# Designing a minibinder against a DUF1540 protein

An arginine in a loop of the target, a bacterial DUF1540 domain-containing protein, meets two glutamates of the starting 80-residue minibinder. Nearby, the binder's helix crosses several target loops, while its fifth strand pairs with the target's N-terminal strand.

Target sequence: MKHIEIIMPQVKACTAQACGFNKDMGCHARAITVGDENNPGCDTFFAVPDISAHAKSVGRVSGVGACKVADCKFNDDYECMADEIIVGFNNTKASCQTYVHQ

Starting binder: QLKGIKPIGEPVFTIEEGVEVMTQLFLVNGVEVQIRPDPKSEYSAKLEIDFDADKISKKQRRLAIALYTKPEQEYVKSLQ

Here is the predicted structure of the unmutated complex.
């Protein structure tokens, strides 16, 4: 039995204020997954009609637990190698703004 | 991909170091893998994974983490 600590790149900011994990432009999910098929969408995004109390109970900052976007410069075997990311929102979709096509 | 990776039972929620910690077990190609956040985190973006490492690849660990985020959505919905 091995114990491994995984340090995730932080989600520095997220503008998807409709997301149930968002509070004050911060992501408070325990971890996120980037990759909606081959696109750098936030797979962890989900919309709620009201502000969630969850963000107050989980802690400070989420990180990128996995990235499925294989053509991103920072992707290494489903791991994001960036120091941090920013998630943007275009009225319908949350996506990683740190993505760089390689 | 996600073949051979599935959750075992429901997630367990506990209060540790003043924060709510979600712990989820997974079966990954016949190996039990436990995932939970580090409640002591000056490194708030840190996960702890317990497993038999000789049988689990780096890719499989990341794919299990991808599944770990799904139960959290359902939990948050239940708070509404």
């Amino acid at each position: 039995m091995k114990h491994i600590e995984i340090i995730m790149p932080q989600v520095k900011a997220c503008t998807a204020q409709a997301c149930g994990f968002n509070k004050d432009m911060g992501c408070h999910a325990r971890a996120i997954t980037v990759g909606d098929e081959n696109n750098p969408g936030c797979d962890t995004f989900f919309a709620v009609p009201d502000i969630s109390a969850h963000a107050k109970s989980v802690g400070r900052v989420s990180g990128v637990g996995a990235c499925k976007v294989a053509d991103c410069k920072f992707n290494d075997d489903y791991e994001c190698m960036a120091d941090e990311i920013i998630v943007g929102f275009n009225n319908t979709k949350a996506s990683c703004q740190t993505y760089v096509h390689q | 991909q996600l073949k051979g990776i599935k959750p075992i039972g429901e997630p367990v929620f506990t209060i540790e170091e003043g924060v709510e910690v979600m712990t989820q077990l997974f079966l990954v190609n016949g190996v039990e893998v436990q995932i939970r956040p580090d409640p002591k985190s000056e490194y708030s973006a840190k996960l702890e994974i317990d497993f038999d490492a000789d049988k689990i690849s780096k890719k499989q660990r990341r794919l299990a983490i991808a599944l770990y985020t799904k139960p959290e959505q359902e939990y948050v919905k239940s708070l509404q």

All structures and outcomes here are computed: each verdict rests on a predicted interface, with no laboratory measurement behind it. Every trial mutates the best design so far and is compared with it.

## The helix and the neighbouring loop

Problem 1. What follows from K to S at position 77, near the end of the helix?

Solution. Computed binding stays about level, and the starting design remains. The lysine rests against target F46, whereas serine finds no lasting partner, suggesting that this contact is dispensable.

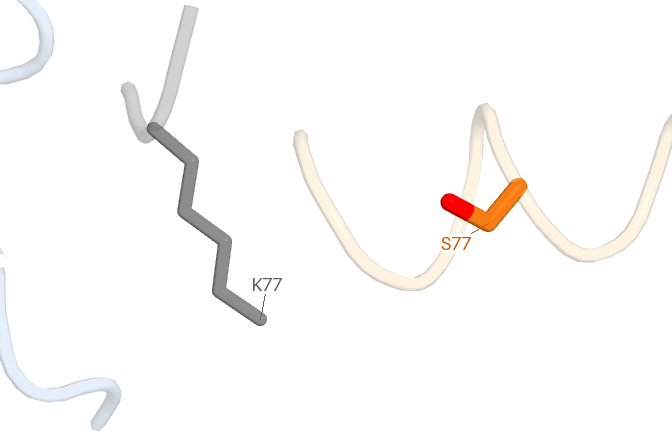
K to S at position 77, with the old binder overlaid on the new pose, the old side chain gray and the new orange; target residues, blue elsewhere, are too distant to appear. Here and below, any dashes link polar atoms that lie close in one sampled model; a bond that most other predictions lack is treated as absent in the text.

Problem 2. How does the helix respond to E to L at position 72?

Solution. Predicted binding is essentially unchanged. Leucine still touches target F21 but gives up glutamate's salt bridge and hydrogen bond to target R30. Binder P37 and D38 pick up contacts with that arginine, which may compensate.

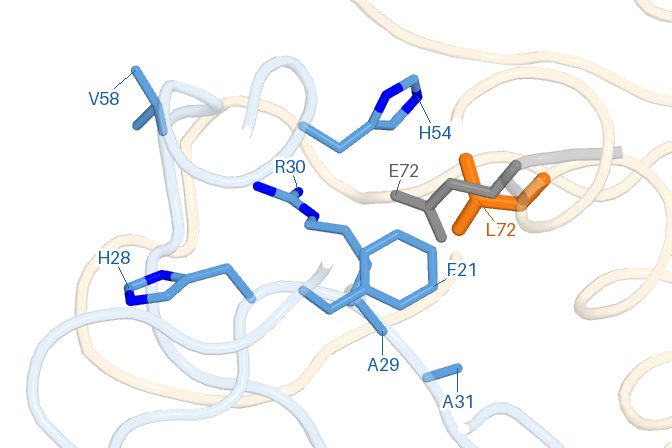
E to L at position 72, beside target F21, A29 and R30.

Problem 3. What does S to L at position 44, in a binder loop, do?

Solution. The variant is predicted to bind far more weakly. Serine hydrogen-bonds to the backbone of target V61, while the leucine variant cannot be placed reliably. A purely hydrophobic side chain may suit this loop poorly, but there are no dependable new contacts to test that idea.

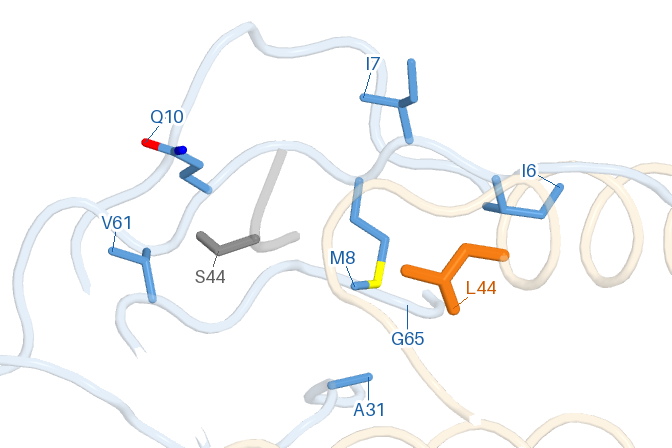
S to L at position 44, overlaid on the earlier pose near target M8, Q10 and V61.

Problem 4. Early in the helix, what comes of K to Q at position 59?

Solution. It scores about level with the starting design. Both side chains lie against target Y78, so their methylene groups probably serve this aromatic contact with or without a charged tip.

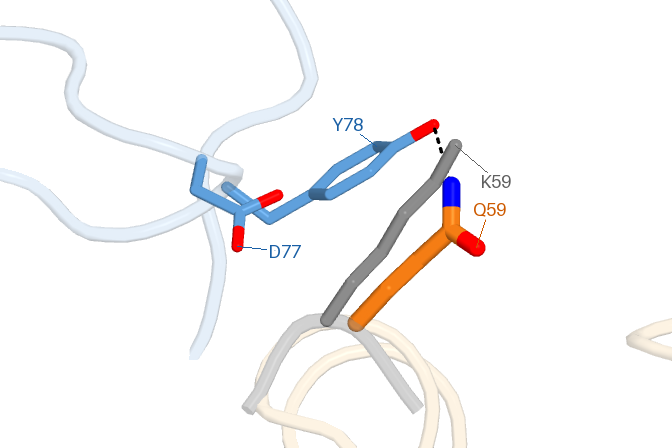
K to Q at position 59, with target D77 and Y78.

Problem 5. How does A to K at position 45, just before the fifth strand, fare?

Solution. Computed binding hardly moves, leaving the starting design in place. Side-chain packing shifts from target M8 to Q10, while the backbone hydrogen bond to target M8 survives. Such main-chain pairing can accommodate quite different side chains.

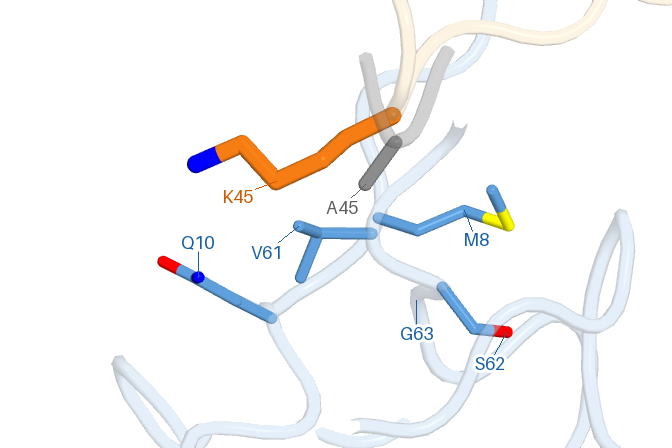
A to K at position 45, near target M8, Q10 and V61.

## Around target R30 and F21

Problem 6. What is the combined effect of E to A at position 20 in the third strand, I to G at position 49 and D to S at position 50 in the fifth, and E to I at position 72 in the helix?

Solution. Together they are predicted to impair binding. Both glutamate salt bridges to target R30 vanish, as does the aspartate's hydrogen bond to target H3. The strand pairing also slips: binder position 49 bonds to target K2 instead of I4, and binder A45 leaves target M8. Glycine's flexibility may encourage the slip, but no single mutation can be blamed.

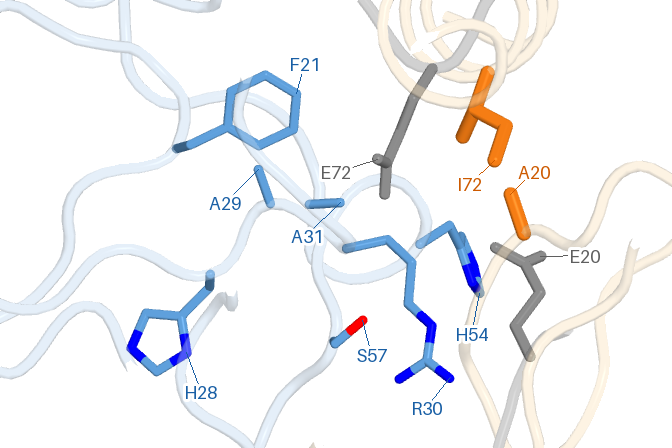
E to I at position 72 and E to A at position 20, around target F21, R30 and H54.

Problem 7. What happens with P to S at position 37, in a loop?

Solution. This design is predicted to bind far more tightly and becomes the best design so far. Proline has no persistent target contact, whereas serine lies against target R30 and hydrogen-bonds to it. Binder S41 also gains a backbone hydrogen bond with target V61. A small polar residue plausibly gives the arginine a partner while freeing the loop to settle against the target.

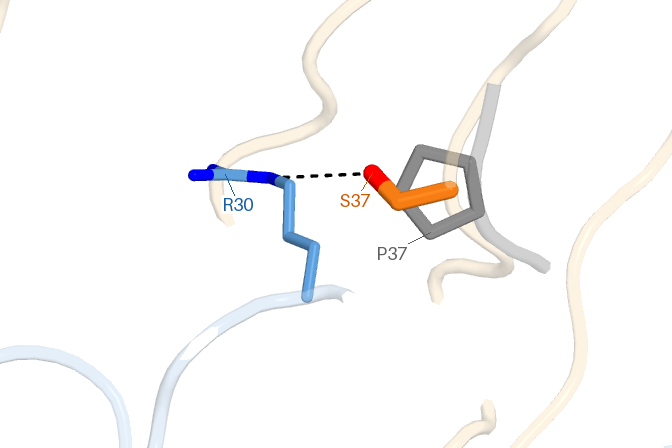
P to S at position 37, next to target R30.

Problem 8. With that serine in place, what does M to R at position 22, in the third strand, bring?

Solution. Predicted binding is much the same, so methionine stays. Either residue leans on target R30, although arginine brings like charges together and binder E72 loses some contact there. The contacts do not explain why this costs so little.

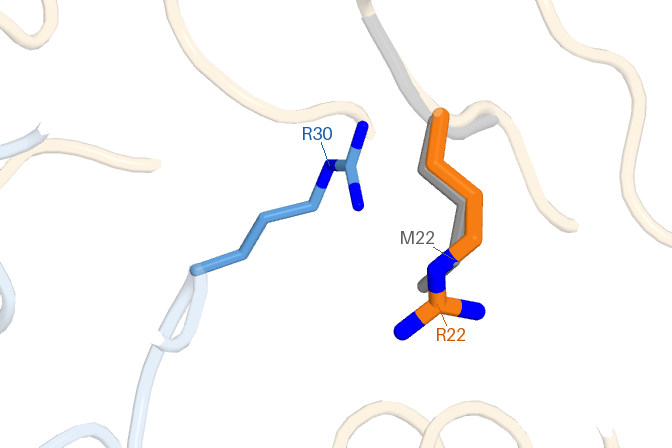
M to R at position 22, alongside target R30.

Problem 9. How does Q to A at position 73 affect the helix's interface?

Solution. Computed binding goes up, and the mutation is carried forward. Alanine keeps the packing against target F21 and F46 while surrendering hydrogen bonds to the backbone of target T44 and F45. Perhaps a compact, helix-favoring residue suits these aromatic rings better than an amide that must shed water to fit.

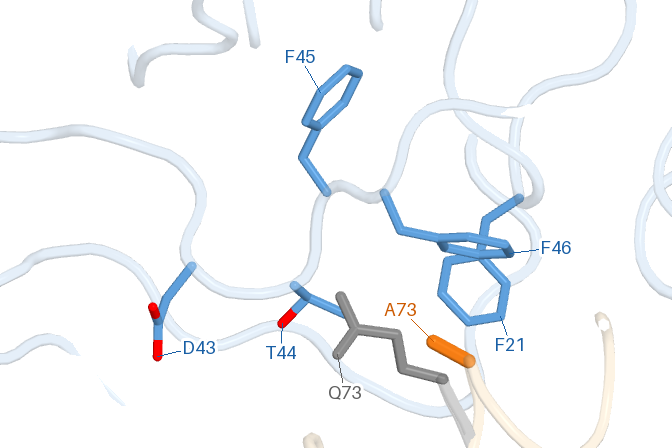
Q to A at position 73, among target F21, T44, F45 and F46.

## The loops, helix tip and sheet

Problem 10. What results from L to Y at position 2, E to K at position 42 and S to R at position 44, all in loops, plus V to I at position 31 in the fourth strand?

Solution. The set is predicted to improve binding, and all four mutations are kept. Tyrosine adds a hydrogen bond to target K68 where leucine had no stable contact. Binder K42 only brushes target V58, G59 and V61, position 44 still grazes target V61, and position 31 remains unengaged. Credit cannot be divided, although position 44 evidently accepts a large, charged residue in this setting.

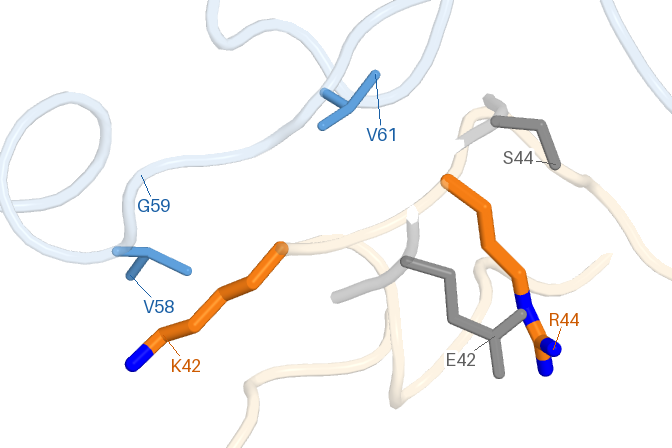
E to K at position 42 and S to R at position 44, with the old binder overlaid on the new pose near target V58, G59 and V61.

Problem 11. Toward the helix tip, what does V to Y at position 76 change?

Solution. The variant scores below the best design so far. Valine sits against target F21 and F46; tyrosine keeps the first but trades the second for target H54 and A55. Its ring may be too bulky for the space that valine fills.

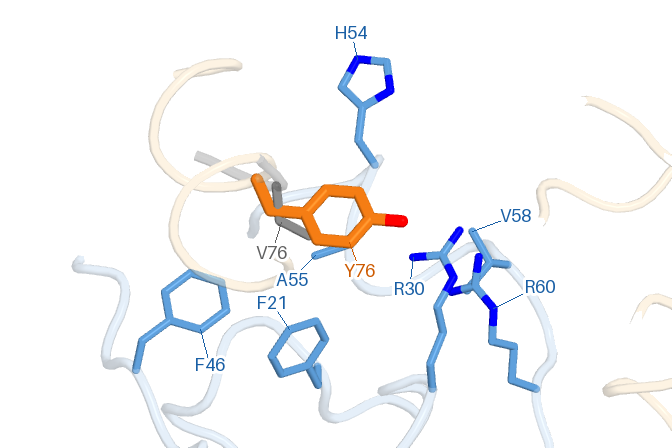
V to Y at position 76, with target F21, F46, H54 and A55.

Problem 12. What about F to V at position 51, in the fifth strand?

Solution. Computed binding holds roughly steady, and phenylalanine is retained. Valine loses the contact with target I4 but preserves both packing and backbone hydrogen bonding with target K2. Strand pairing seems to matter more here than the ring does.

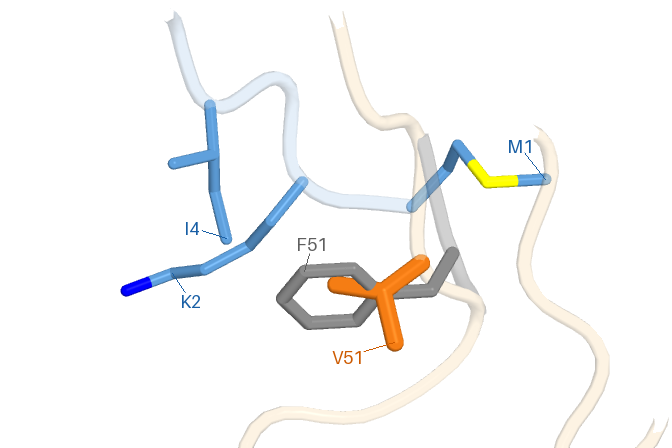
F to V at position 51, opposite target M1, K2 and I4.

Problem 13. In the third strand, how does E to H at position 20 turn out?

Solution. It is predicted to bind more weakly. Glutamate forms salt bridges with target R30 and R60 and a hydrogen bond with target H54. Histidine retains only the backbone hydrogen bond to target R30. Being mostly neutral, it is probably a poor substitute beside two arginines.

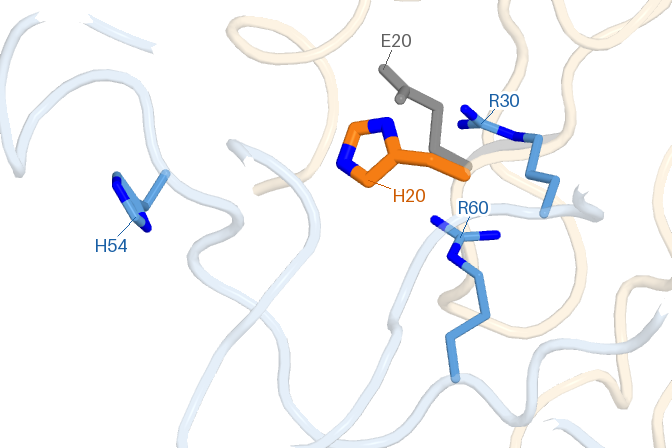
E to H at position 20, near target R30, H54 and R60.

## The helix across the target's loops

Problem 14. Midway along the helix, what is the effect of K to E at position 70?

Solution. Computed binding goes down. Lysine makes a salt bridge with target D43, despite lying near the positive target K68, while glutamate engages neither consistently. The aspartate appears to set the charge preference here.

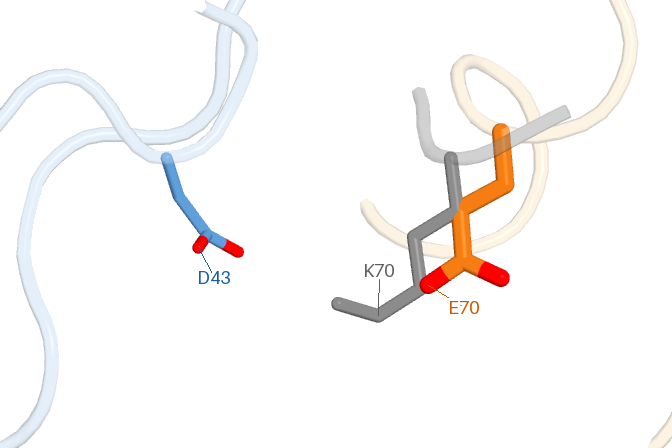
K to E at position 70, with target D43.

Problem 15. Near the start of the helix, what follows from K to L at position 58?

Solution. This mutation is predicted to impair binding. Lysine forms salt bridges with target D76 and E79 and hydrogen-bonds to the former's backbone. Leucine merely skims target D77 and E79, so the likely cost is leaving an acidic loop without this positive partner.

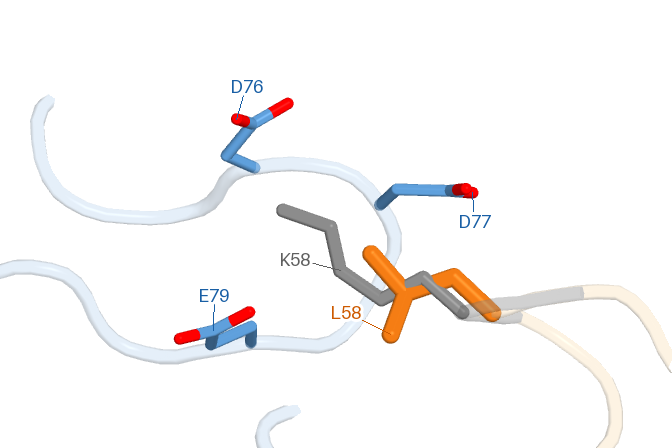
K to L at position 58, beside target D76, D77 and E79.

Problem 16. How does the binder fare with Y to E at position 2 and D to E at position 52 in loops, D to N at position 50 in the fifth strand, and R to Y at position 62 in the helix?

Solution. The combination scores below the best design so far. Binder Y62 gains packing against target T33, A66, C67 and K68, but lacks arginine's salt bridge to target E79 and hydrogen bond to target G65. Binder position 2 loses target K68, and binder K58 loses its bonds to target D76. Binder N50 still bonds to target H3, and binder E52 rests on target M1. The lost polar contacts may outweigh the added packing, though no mutation is isolated.

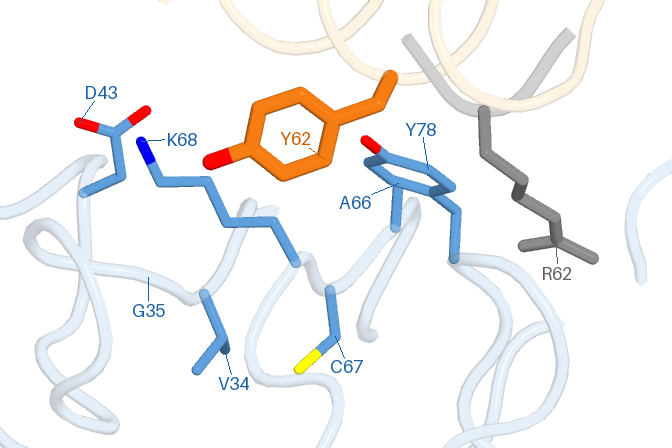
R to Y at position 62, among target A66, C67, K68 and Y78.

Problem 17. What comes of R to S at position 44 in the loop, E to Y at position 48 and D to Y at position 50 in the fifth strand, and T to N at position 69 in the helix?

Solution. Computed binding goes down sharply. Binder position 48 shifts from target H3 to E5, and position 50 loses its hydrogen bond to target H3. Binder N69 gains hydrogen bonds to target A31 and T44 but stops packing against target I32. Position 44 stays in glancing contact with target V61. These modest changes explain neither the size of the drop nor which mutation causes it.

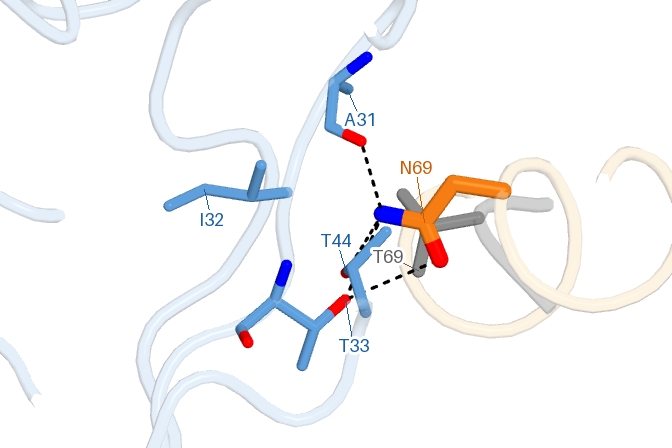
T to N at position 69, against target A31, I32, T33 and T44.

## The whole interface

The best design overall comes from trial 10 and is predicted to bind far more tightly than the start. It carries Y2, I31, S37, K42, R44 and A73.

Final binder: QYKGIKPIGEPVFTIEEGVEVMTQLFLVNGIEVQIRSDPKSKYRAKLEIDFDADKISKKQRRLAIALYTKPEAEYVKSLQ

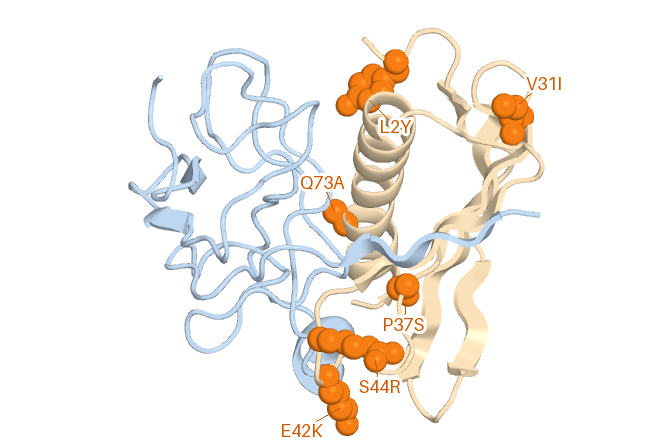
The final complex, with the target pale blue, the binder pale orange and side chains that differ from the start as orange spheres.

The predictions favor polar partners around target R30: serine at binder position 37, the clearest single gain, and glutamate at 20. Against target F21 and F46, they favor compact nonpolar residues, alanine at binder position 73 and valine at 76. The target's acidic loops call for lysines at binder positions 58 and 70, and possibly arginine at 62, which is changed only in combination.

Binder positions 45, 47, 49 and 51 carry the backbone pairing with target M8, I6, I4 and K2, with some side-chain freedom at either end. The predictions argue against leucine at binder position 44, tyrosine at 76, and removing or reversing the charges at 20, 58 and 70. Less certainly, they also discourage combinations that put glycine or paired tyrosines into the fifth strand.